Engineer: The target is a DUF3251 domain-containing protein from Flavobacteriaceae.

Target sequence: MNKLIIITLLTLLISSCTDINQTENKIAEIENLRAENDSLKKIVSEIKNKYVFDSLTVRDIPSYKNSYELNSNIAGEIVFVGYNKDKQNTSIIMIDSISYNPKKLYNPDTLKLKNGGFHYVKKMDAERVYWKMEIQTEHQYGKKFEGILTNAAQVKIN

Starting minibinder: MSEYEERVFELPFDRADKTEDQIVEAAFKELDKRFPADDNRDGFISSILVLDDGRVRATRRPYDD

Predicted starting complex, target first:
């Protein structure tokens, strides 16, 4: 009689300890998953403050000299160029002017992306010539880059 | 004599007080002041980048003689 009661109580105690350990393991797993999630959220938040590109190329930017003499120096700049080829809000639009409230582009001409670059042609029909572009690029995980680029070129005059 | 030279500076602008044309005009005047073109008419290329966060980046690259 006493052995049966003792065995029954021990069985209940063993079952309760097993259930408590499973619950503690699940709580620890949940806590670990929350910690990992918080760490990942921090990383994503930090990335949102950066410009993100899914692709990279290299360009050489040599000095503006049409010819070189023997034994002269050639100089230039090698740059890494980031760009986005997928799921991107990337555009360069040639414009005459821009106004705001509301935003309006005047005489827009959207450039096409070719080989990682946007190509344009501007005729030098004066001593100094100006041309203007709206530029923007955005990756879903990163910061939007946008602005207005105004170029000027002045001809060489003898 | 330098074969390559790029001159870069940033100017803070309050966009609420200025139009884009006013910002660009001021930036080109500042370029002409800081980096005057050669009187020999050597030419140059300049760029003004006006960013939505209010930064203005200006560059000038003179041609070689």

None of these binders has been made or tested, and all structures and binding effects are predictions.

Engineer: The first variant makes Arg41Trp, Leu49Val and Asp64Leu in the binder. Arg41 forms a backbone hydrogen bond with the target's Ile157, Leu49 rests against its Ile135 and Leu149, and Asp64 touches its Lys65. What happens?

Analyst: The set is expected to hurt badly. No reliable binding arrangement emerges, so there are no new contacts to read, and no single substitution can be blamed.

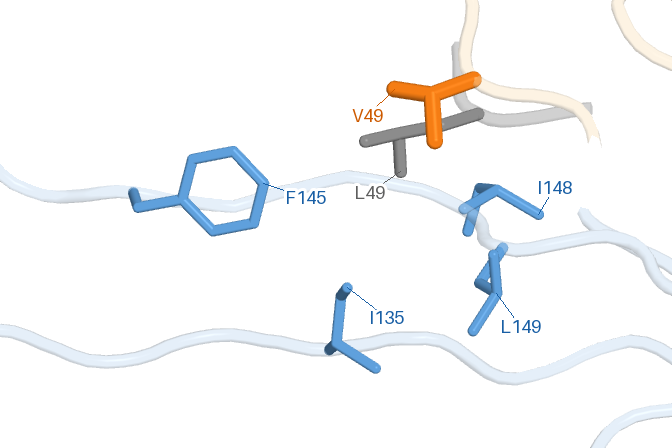
Leu49Val near the target's Ile135 and Leu149, with the old side chain gray, the new one orange and target residues blue. Dashes in these pictures mark polar contacts in a single prediction; some don't hold up in repeat predictions, and the text doesn't count them.

Engineer: What about Tyr4Asn, Leu49Glu and Asp52Gln, again on the starting design? Tyr4 touches the target's Ser63, Leu49 its hydrophobic Ile135 and Leu149, and Asp52 bonds by backbone to its like-charged Glu146.

Analyst: This underperforms in silico. Asn4 only grazes the target's Tyr64, Glu49 loses Ile135, and Gln52 keeps the backbone bond. Placing a charge on a hydrophobic patch may cost more than removing the repulsion gains.

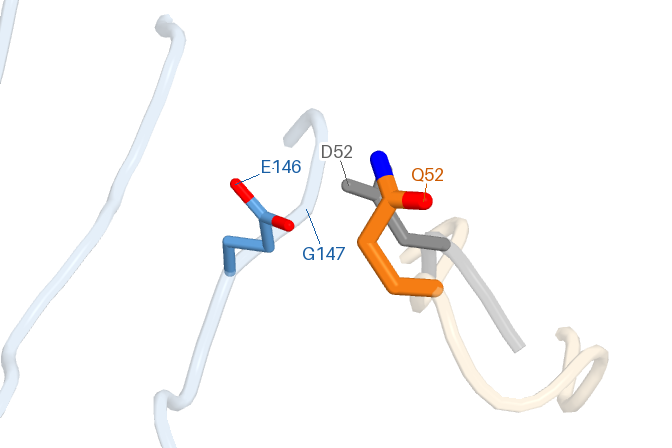
Asp52Gln beside the target's Glu146 and Gly147.

Engineer: Next come Phe44Trp, Val50Thr and Arg61Gln. In the binder's second strand, Phe44 lies against the target's Arg128 and Gln154, and Val50 pairs with its Ile148 backbone. Arg61 hydrogen-bonds to its Tyr64.

Analyst: The variant outperforms the start in silico and becomes the best design so far. Trp44 also covers the target's Ala152 and Ala153, Thr50 adds a hydrogen bond to the Ile148 backbone, and Gln61 touches Tyr64 without bonding. The broader ring and the hydroxyl plausibly reinforce the strand pairing, though neither is isolated.

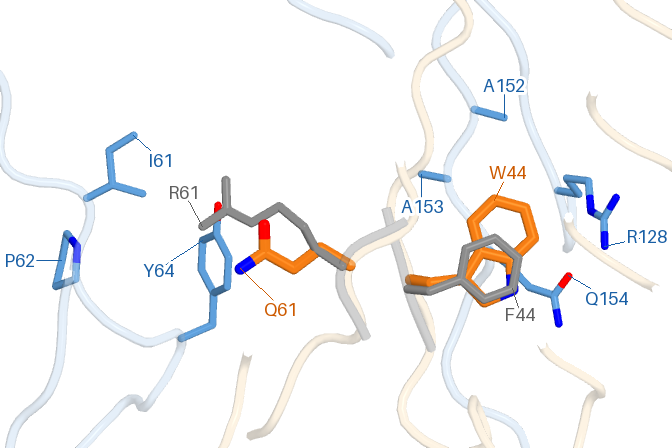
Phe44Trp and Arg61Gln with the target's Tyr64, Arg128 and Ala152 to Gln154.

Engineer: Building on that, what does Gly43Ala do? Gly43 brushes the target's Gln154, Val155 and Lys156.

Analyst: It is expected to hurt. Ala43 meets the target's Val155 and binder Asp42 gains a backbone bond to Lys156, but binder Arg41 loses its bond to Ile157 and Trp44 leaves Ala152 and Ala153. In this setting, the methyl seems to nudge its neighbours out of place.

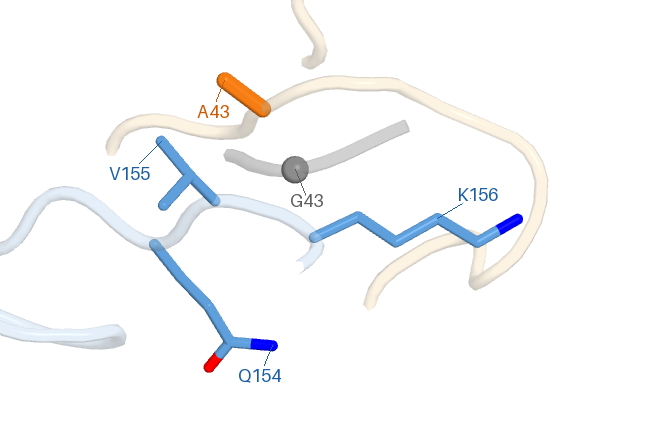
Gly43Ala alongside the target's Gln154, Val155 and Lys156.

Engineer: Consider Glu20His, Leu51Met and Asp52Pro. Glu20 touches the target's Ile98 and Ile148, Leu51 meets its Phe145, and Asp52 sits near its Glu146.

Analyst: The predictions are about level, so none is kept. His20 adds a hydrogen bond to the target's Lys132 and Pro52 rests against Glu146, while Met51 slips off Phe145. Gains and losses may cancel.

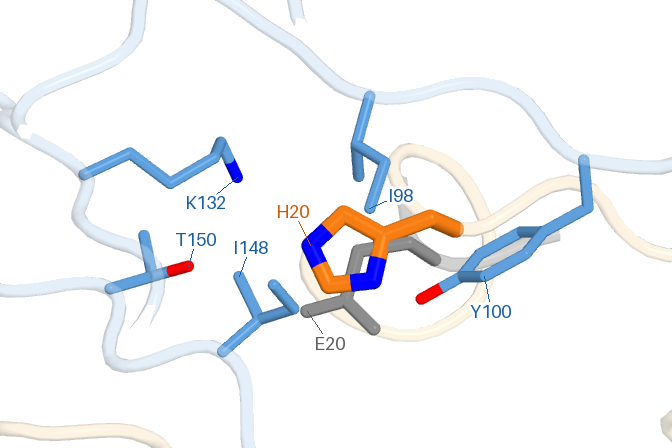
Glu20His among the target's Ile98, Lys132 and Ile148.

Engineer: And Ile48Asn, Pro62Glu and Asp65Arg? Ile48 pairs with the target's Thr150 backbone, while Pro62 and Asp65 skim its Tyr64 and Asn66, respectively.

Analyst: That underperforms by a wide margin in silico, with no dependable placement on the target. Asparagine favors strands less than isoleucine does and might unsettle the pairing, but the other substitutions could matter too.

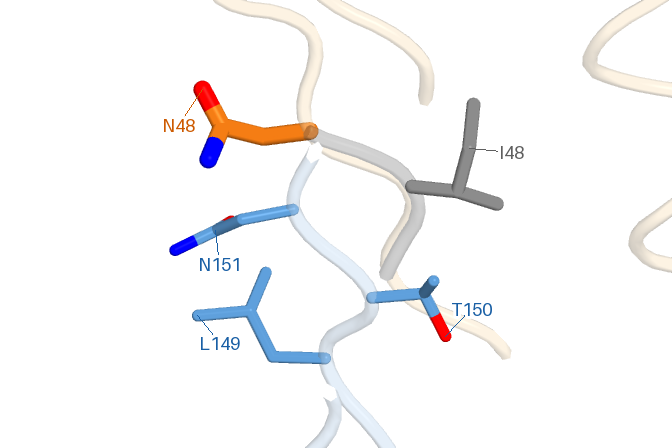
Ile48Asn, overlaid on the earlier design's pose, near the target's Leu149, Thr150 and Asn151.

Engineer: How does Asp42Leu fare? Asp42 has only a glancing contact with the target's Lys156.

Analyst: It makes little predicted difference and is dropped. Leu42 touches that lysine just as lightly, suggesting that this side chain contributes little.

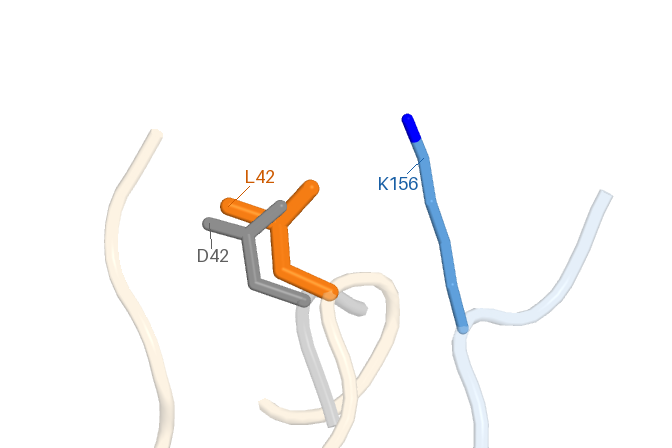
Asp42Leu near the target's Lys156.

Engineer: Now take Ala37Ile, Gly43Ala and Ile45Leu. Ala37 has no lasting target contact, Gly43 brushes the target's Gln154 to Lys156, and Ile45 grazes its Ala152 and Ala153.

Analyst: Together they are expected to help, giving a new best design so far. Ile37 reaches the target's Gln154, Ala43 its Val155 and Leu45 its Ala153. Binder Asp39 and Asp42 gain bonds to Lys156, although the target's Arg128 and Ile157 lose contacts. Since Gly43Ala is unfavorable alone, the larger neighbours may either accommodate it or outweigh its cost.

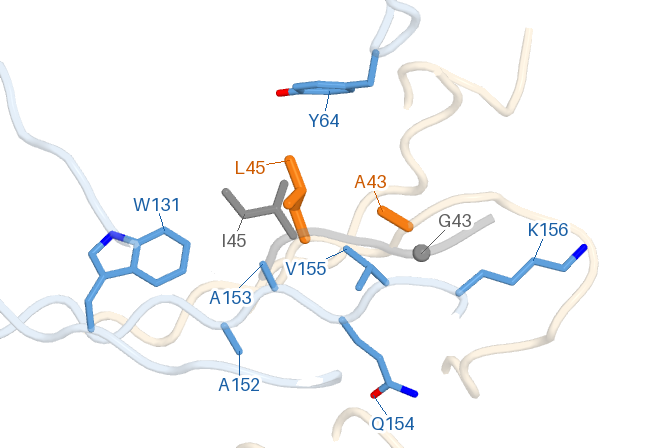
Ile45Leu and Gly43Ala along the target's Ala152 to Lys156.

Engineer: From there, what of Ile48Ser, Asp52Thr and Tyr63Glu? Ile48 and Asp52 pair with the backbone of the target's Thr150 and Glu146. Tyr63 lies against its Tyr64 and hydrogen-bonds to its Asn66.

Analyst: They are expected to hurt severely, and the binder finds no trustworthy position. Again a polar residue replaces Ile48, which hints that the strand needs this hydrophobic side chain, but losing the Tyr63 ring is another candidate.

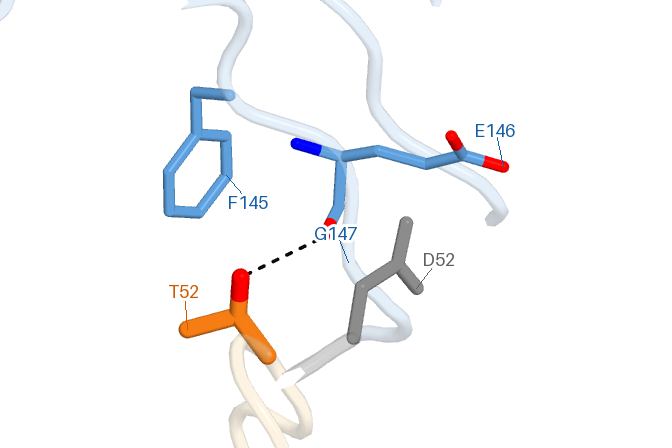
Asp52Thr beside the target's Phe145, Glu146 and Gly147.

Engineer: What does Glu20His do by itself? Glu20 still touches the target's Ile98 and Ile148.

Analyst: The result is essentially unchanged in silico, so Glu20 stays. His20 hydrogen-bonds to the target's Lys132, but binder Asp21 loses its salt bridge to that lysine. It looks like an even trade.

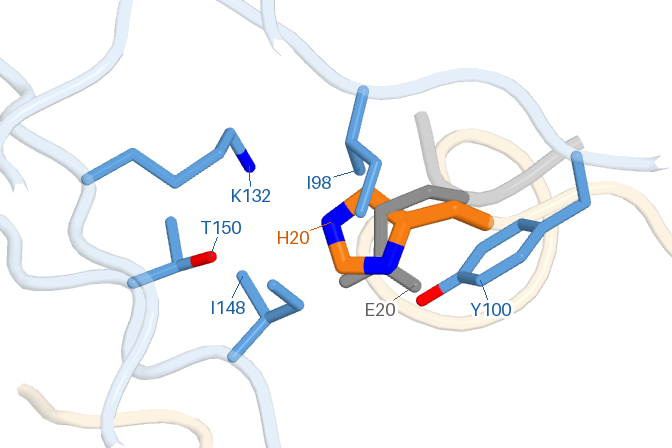
Glu20His with the target's Ile98, Lys132 and Ile148.

Engineer: And Asp42Glu? Asp42 now has a backbone hydrogen bond with the target's Lys156.

Analyst: This is expected neither to help nor to hurt, and is set aside. Glu42 keeps the bond, as a main-chain interaction allows. With the leucine result, that suggests a tolerant position.

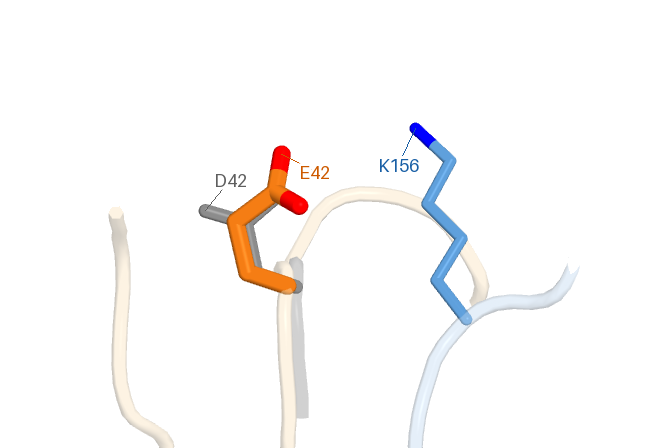
Asp42Glu next to the target's Lys156.

Engineer: What about Phe28Ala? Phe28, on the binder's helix, sits against the target's Tyr130, Thr150 and Ala152.

Analyst: The alanine underperforms in silico. It makes no steady target contact, and binder Ile37, Asp39 and Asp42 lose their hold on the target's Gln154 and Lys156. The ring probably fills the space between helix and target sheet, steadying the loop that follows.

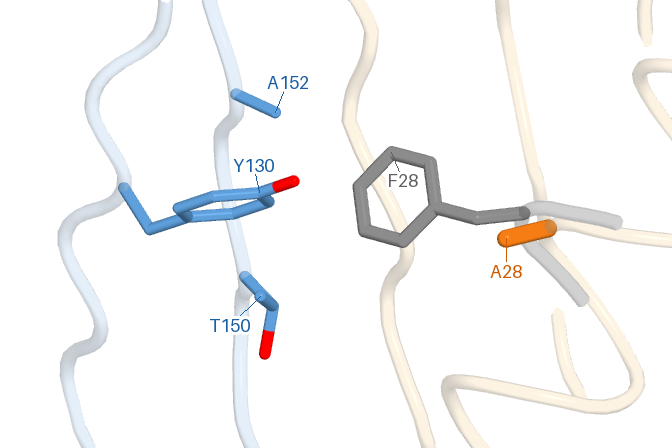
Phe28Ala facing the target's Tyr130, Thr150 and Ala152.

Engineer: Gln61Arg restores a starting residue. Gln61 currently touches and hydrogen-bonds to the target's Tyr64. Does it matter?

Analyst: The prediction hardly moves, and Gln61 remains. Arg61 touches the tyrosine without the bond. This suggests that the earlier gain owes more to Phe44Trp, Val50Thr or both.

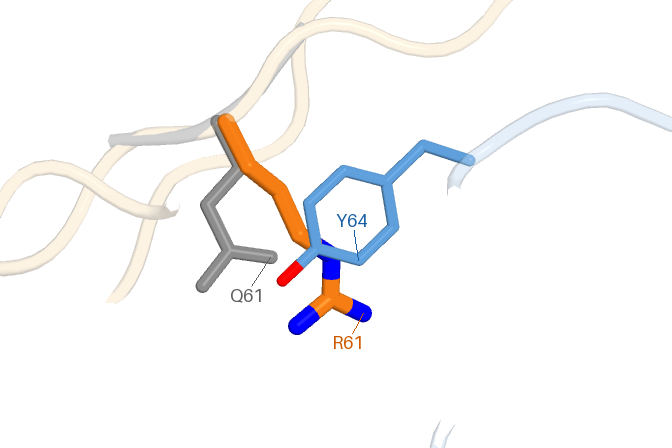
Gln61Arg beside the target's Tyr64.

Engineer: Next are Val24Gln, Ile48Trp and Asp64Gln. Val24 touches the target's Thr150, Ile48 pairs with that residue's backbone, and Asp64 makes backbone bonds to the target's Tyr64 and Asn66.

Analyst: A large loss: the variant underperforms in silico, and the binder shifts. Trp48 keeps its backbone bond and, like Gln24, meets the target's Tyr130, while binder Phe28 leaves Thr150. Gln64 loses its bonds. The bulkier side chains may crowd the helix out of position.

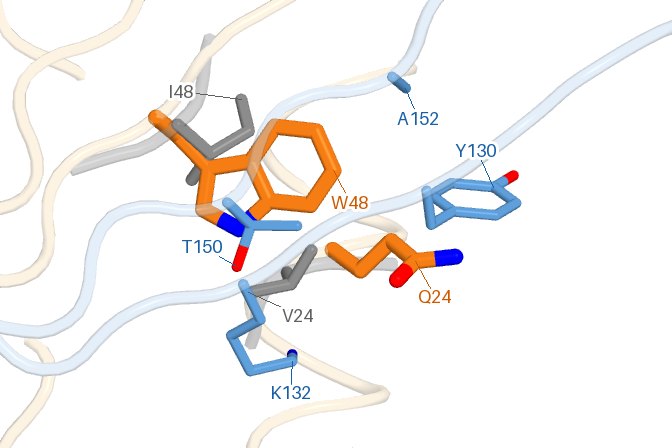
Ile48Trp and Val24Gln around the target's Tyr130 and Thr150.

Engineer: How about Phe28Leu, Ser46Thr and Thr50Ala? Phe28 covers the target's Tyr130, Thr150 and Ala152. Ser46 pairs with its Ala152, and Thr50 bonds to its Ile148 through both backbone and hydroxyl.

Analyst: These are expected to hurt considerably. The backbone pairing at both strand positions survives, but Leu28 scarcely reaches the target's Tyr130 and Ala50 lacks the hydroxyl. Losing the ring is a likely contributor, given the Phe28Ala result.

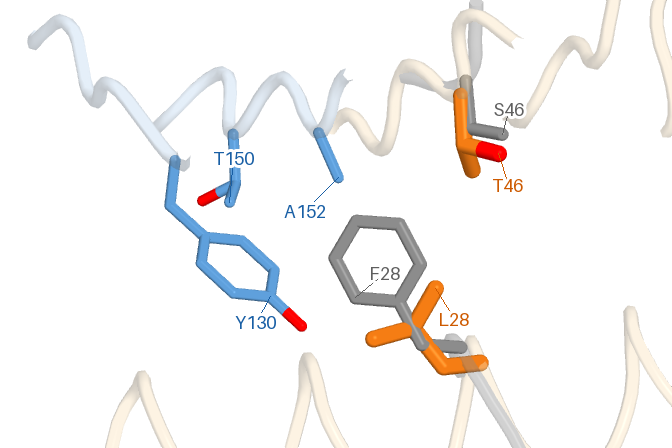
Ser46Thr and Phe28Leu near the target's Tyr130, Thr150 and Ala152.

Engineer: Consider Tyr4Val, Ser47Asn and Tyr63Trp. Tyr4 touches the target's Ser63 and Ala75, Ser47 hydrogen-bonds to its Asn151, and Tyr63 contacts its Tyr64 and Asn66.

Analyst: It is roughly a tie in silico, so nothing carries forward. Val4 meets the target's Tyr64, Asn47 preserves the Asn151 bond, and Trp63 lies against Tyr64 and Asn66. Each replacement appears to do a comparable job.

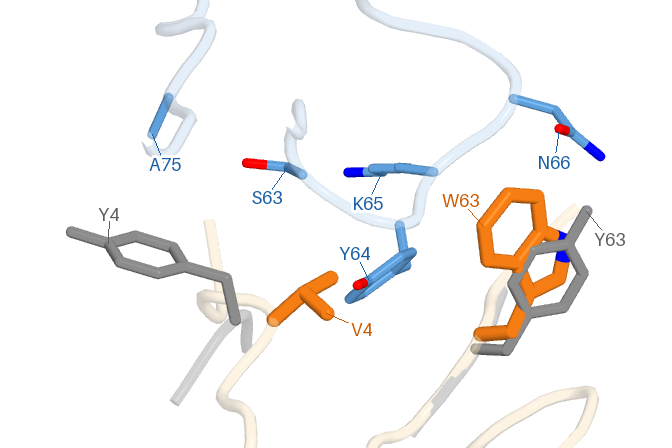
Tyr63Trp and Tyr4Val by the target's Ser63 to Asn66 and Ala75.

Engineer: And Glu3Leu, Trp44Lys and Leu49His? Glu3 has no regular target contact, Trp44 pairs with the target's Gln154 backbone, and Leu49 rests on its Leu149.

Analyst: This variant underperforms sharply in silico. Leu3 makes only faint contacts, Lys44 loses the backbone bond, and His49 trades the target's Leu149 for Phe145. Binder Asp32 and Asp42 gain salt bridges, but these apparently cannot make up for a disturbed strand.

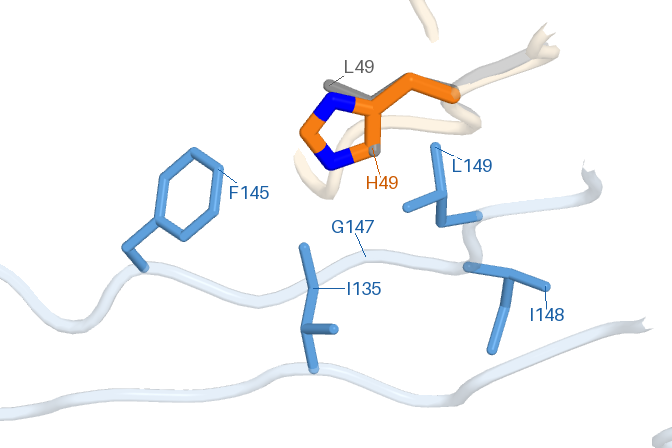
Leu49His among the target's Ile135, Phe145 and Leu149.

Engineer: What follows from Arg15Ser, Leu45Ala and Asp64Asn? Arg15 has no consistent target contact, Leu45 meets the target's Ala153, and Asp64 bonds by backbone to its Tyr64 and Asn66.

Analyst: The combination is expected to hurt greatly. Ser15 stays clear of the target, Ala45 loses Ala153, and Asn64 loses its backbone bonds. Binder Tyr63 also releases the target's Asn66. Thinner packing and a loosened tail may both contribute.

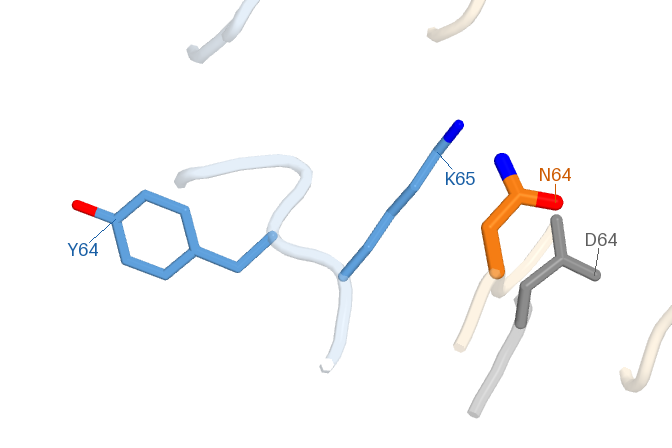
Asp64Asn near the target's Tyr64 and Lys65.

Engineer: What does Leu51Met do alone? Leu51 lies against the target's Phe145.

Analyst: It is expected to help, and it is kept. Met51 stays on Phe145, binder Leu49 now reaches that ring too, and binder Arg15 bonds to the target's Tyr100, though Asp21 loses its salt bridge. Flexible methionine may let both side chains settle around the ring. In the earlier, neutral combination it misses Phe145, so its benefit seems to depend on its surroundings.

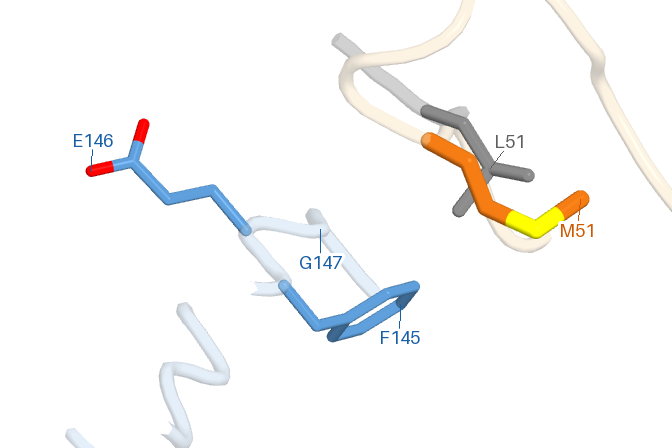
Leu51Met with the target's Phe145, Glu146 and Gly147.

Engineer: Which design is best overall?

Analyst: That one, which far outperforms the start in silico and has a confidently predicted interface. It carries Ala37Ile, Gly43Ala, Phe44Trp, Ile45Leu, Val50Thr, Leu51Met and Arg61Gln.

Final sequence: MSEYEERVFELPFDRADKTEDQIVEAAFKELDKRFPIDDNRDAWLSSILTMDDGRVRATRQPYDD

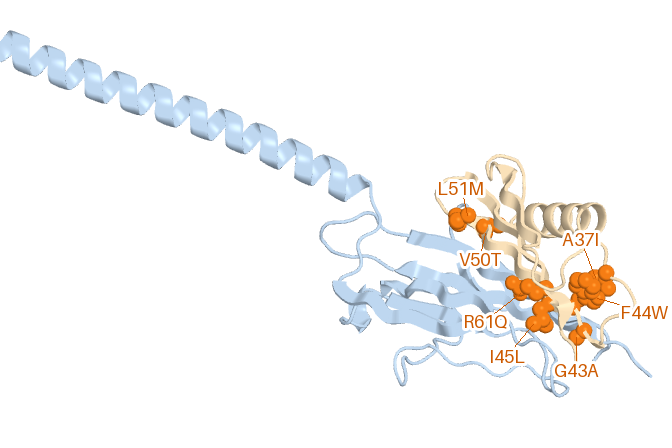
The final complex, with the target pale blue, the binder pale orange and side chains that differ from the start as orange spheres.

Engineer: So what does this target want from a binder?

Analyst: The predictions favor a binder strand, residues 42 to 52, paired backbone to backbone with the target's Glu146 to Lys156. Along it they favor tryptophan at 44, hydrophobic residues at 45, 48 and 49, a hydrogen-bonding side chain at 47, threonine at 50 and methionine at 51 against the target's Phe145. They also favor isoleucine at binder position 37, phenylalanine at 28 over the target's Tyr130, Thr150 and Ala152, and a tail with an aromatic at 63 and aspartate at 64 against the target's Tyr64 and Asn66. Binder positions 20, 42 and 61 tolerate the alternatives tried.

The predictions argue against shrinking Phe28 or adding alanine at 43 without its accompanying substitutions. Less certainly, because the evidence comes from combinations, they disfavor polar or very bulky residues at 48, smaller or polar ones at 49, lysine at 44, alanine at 45 and replacing Asp64.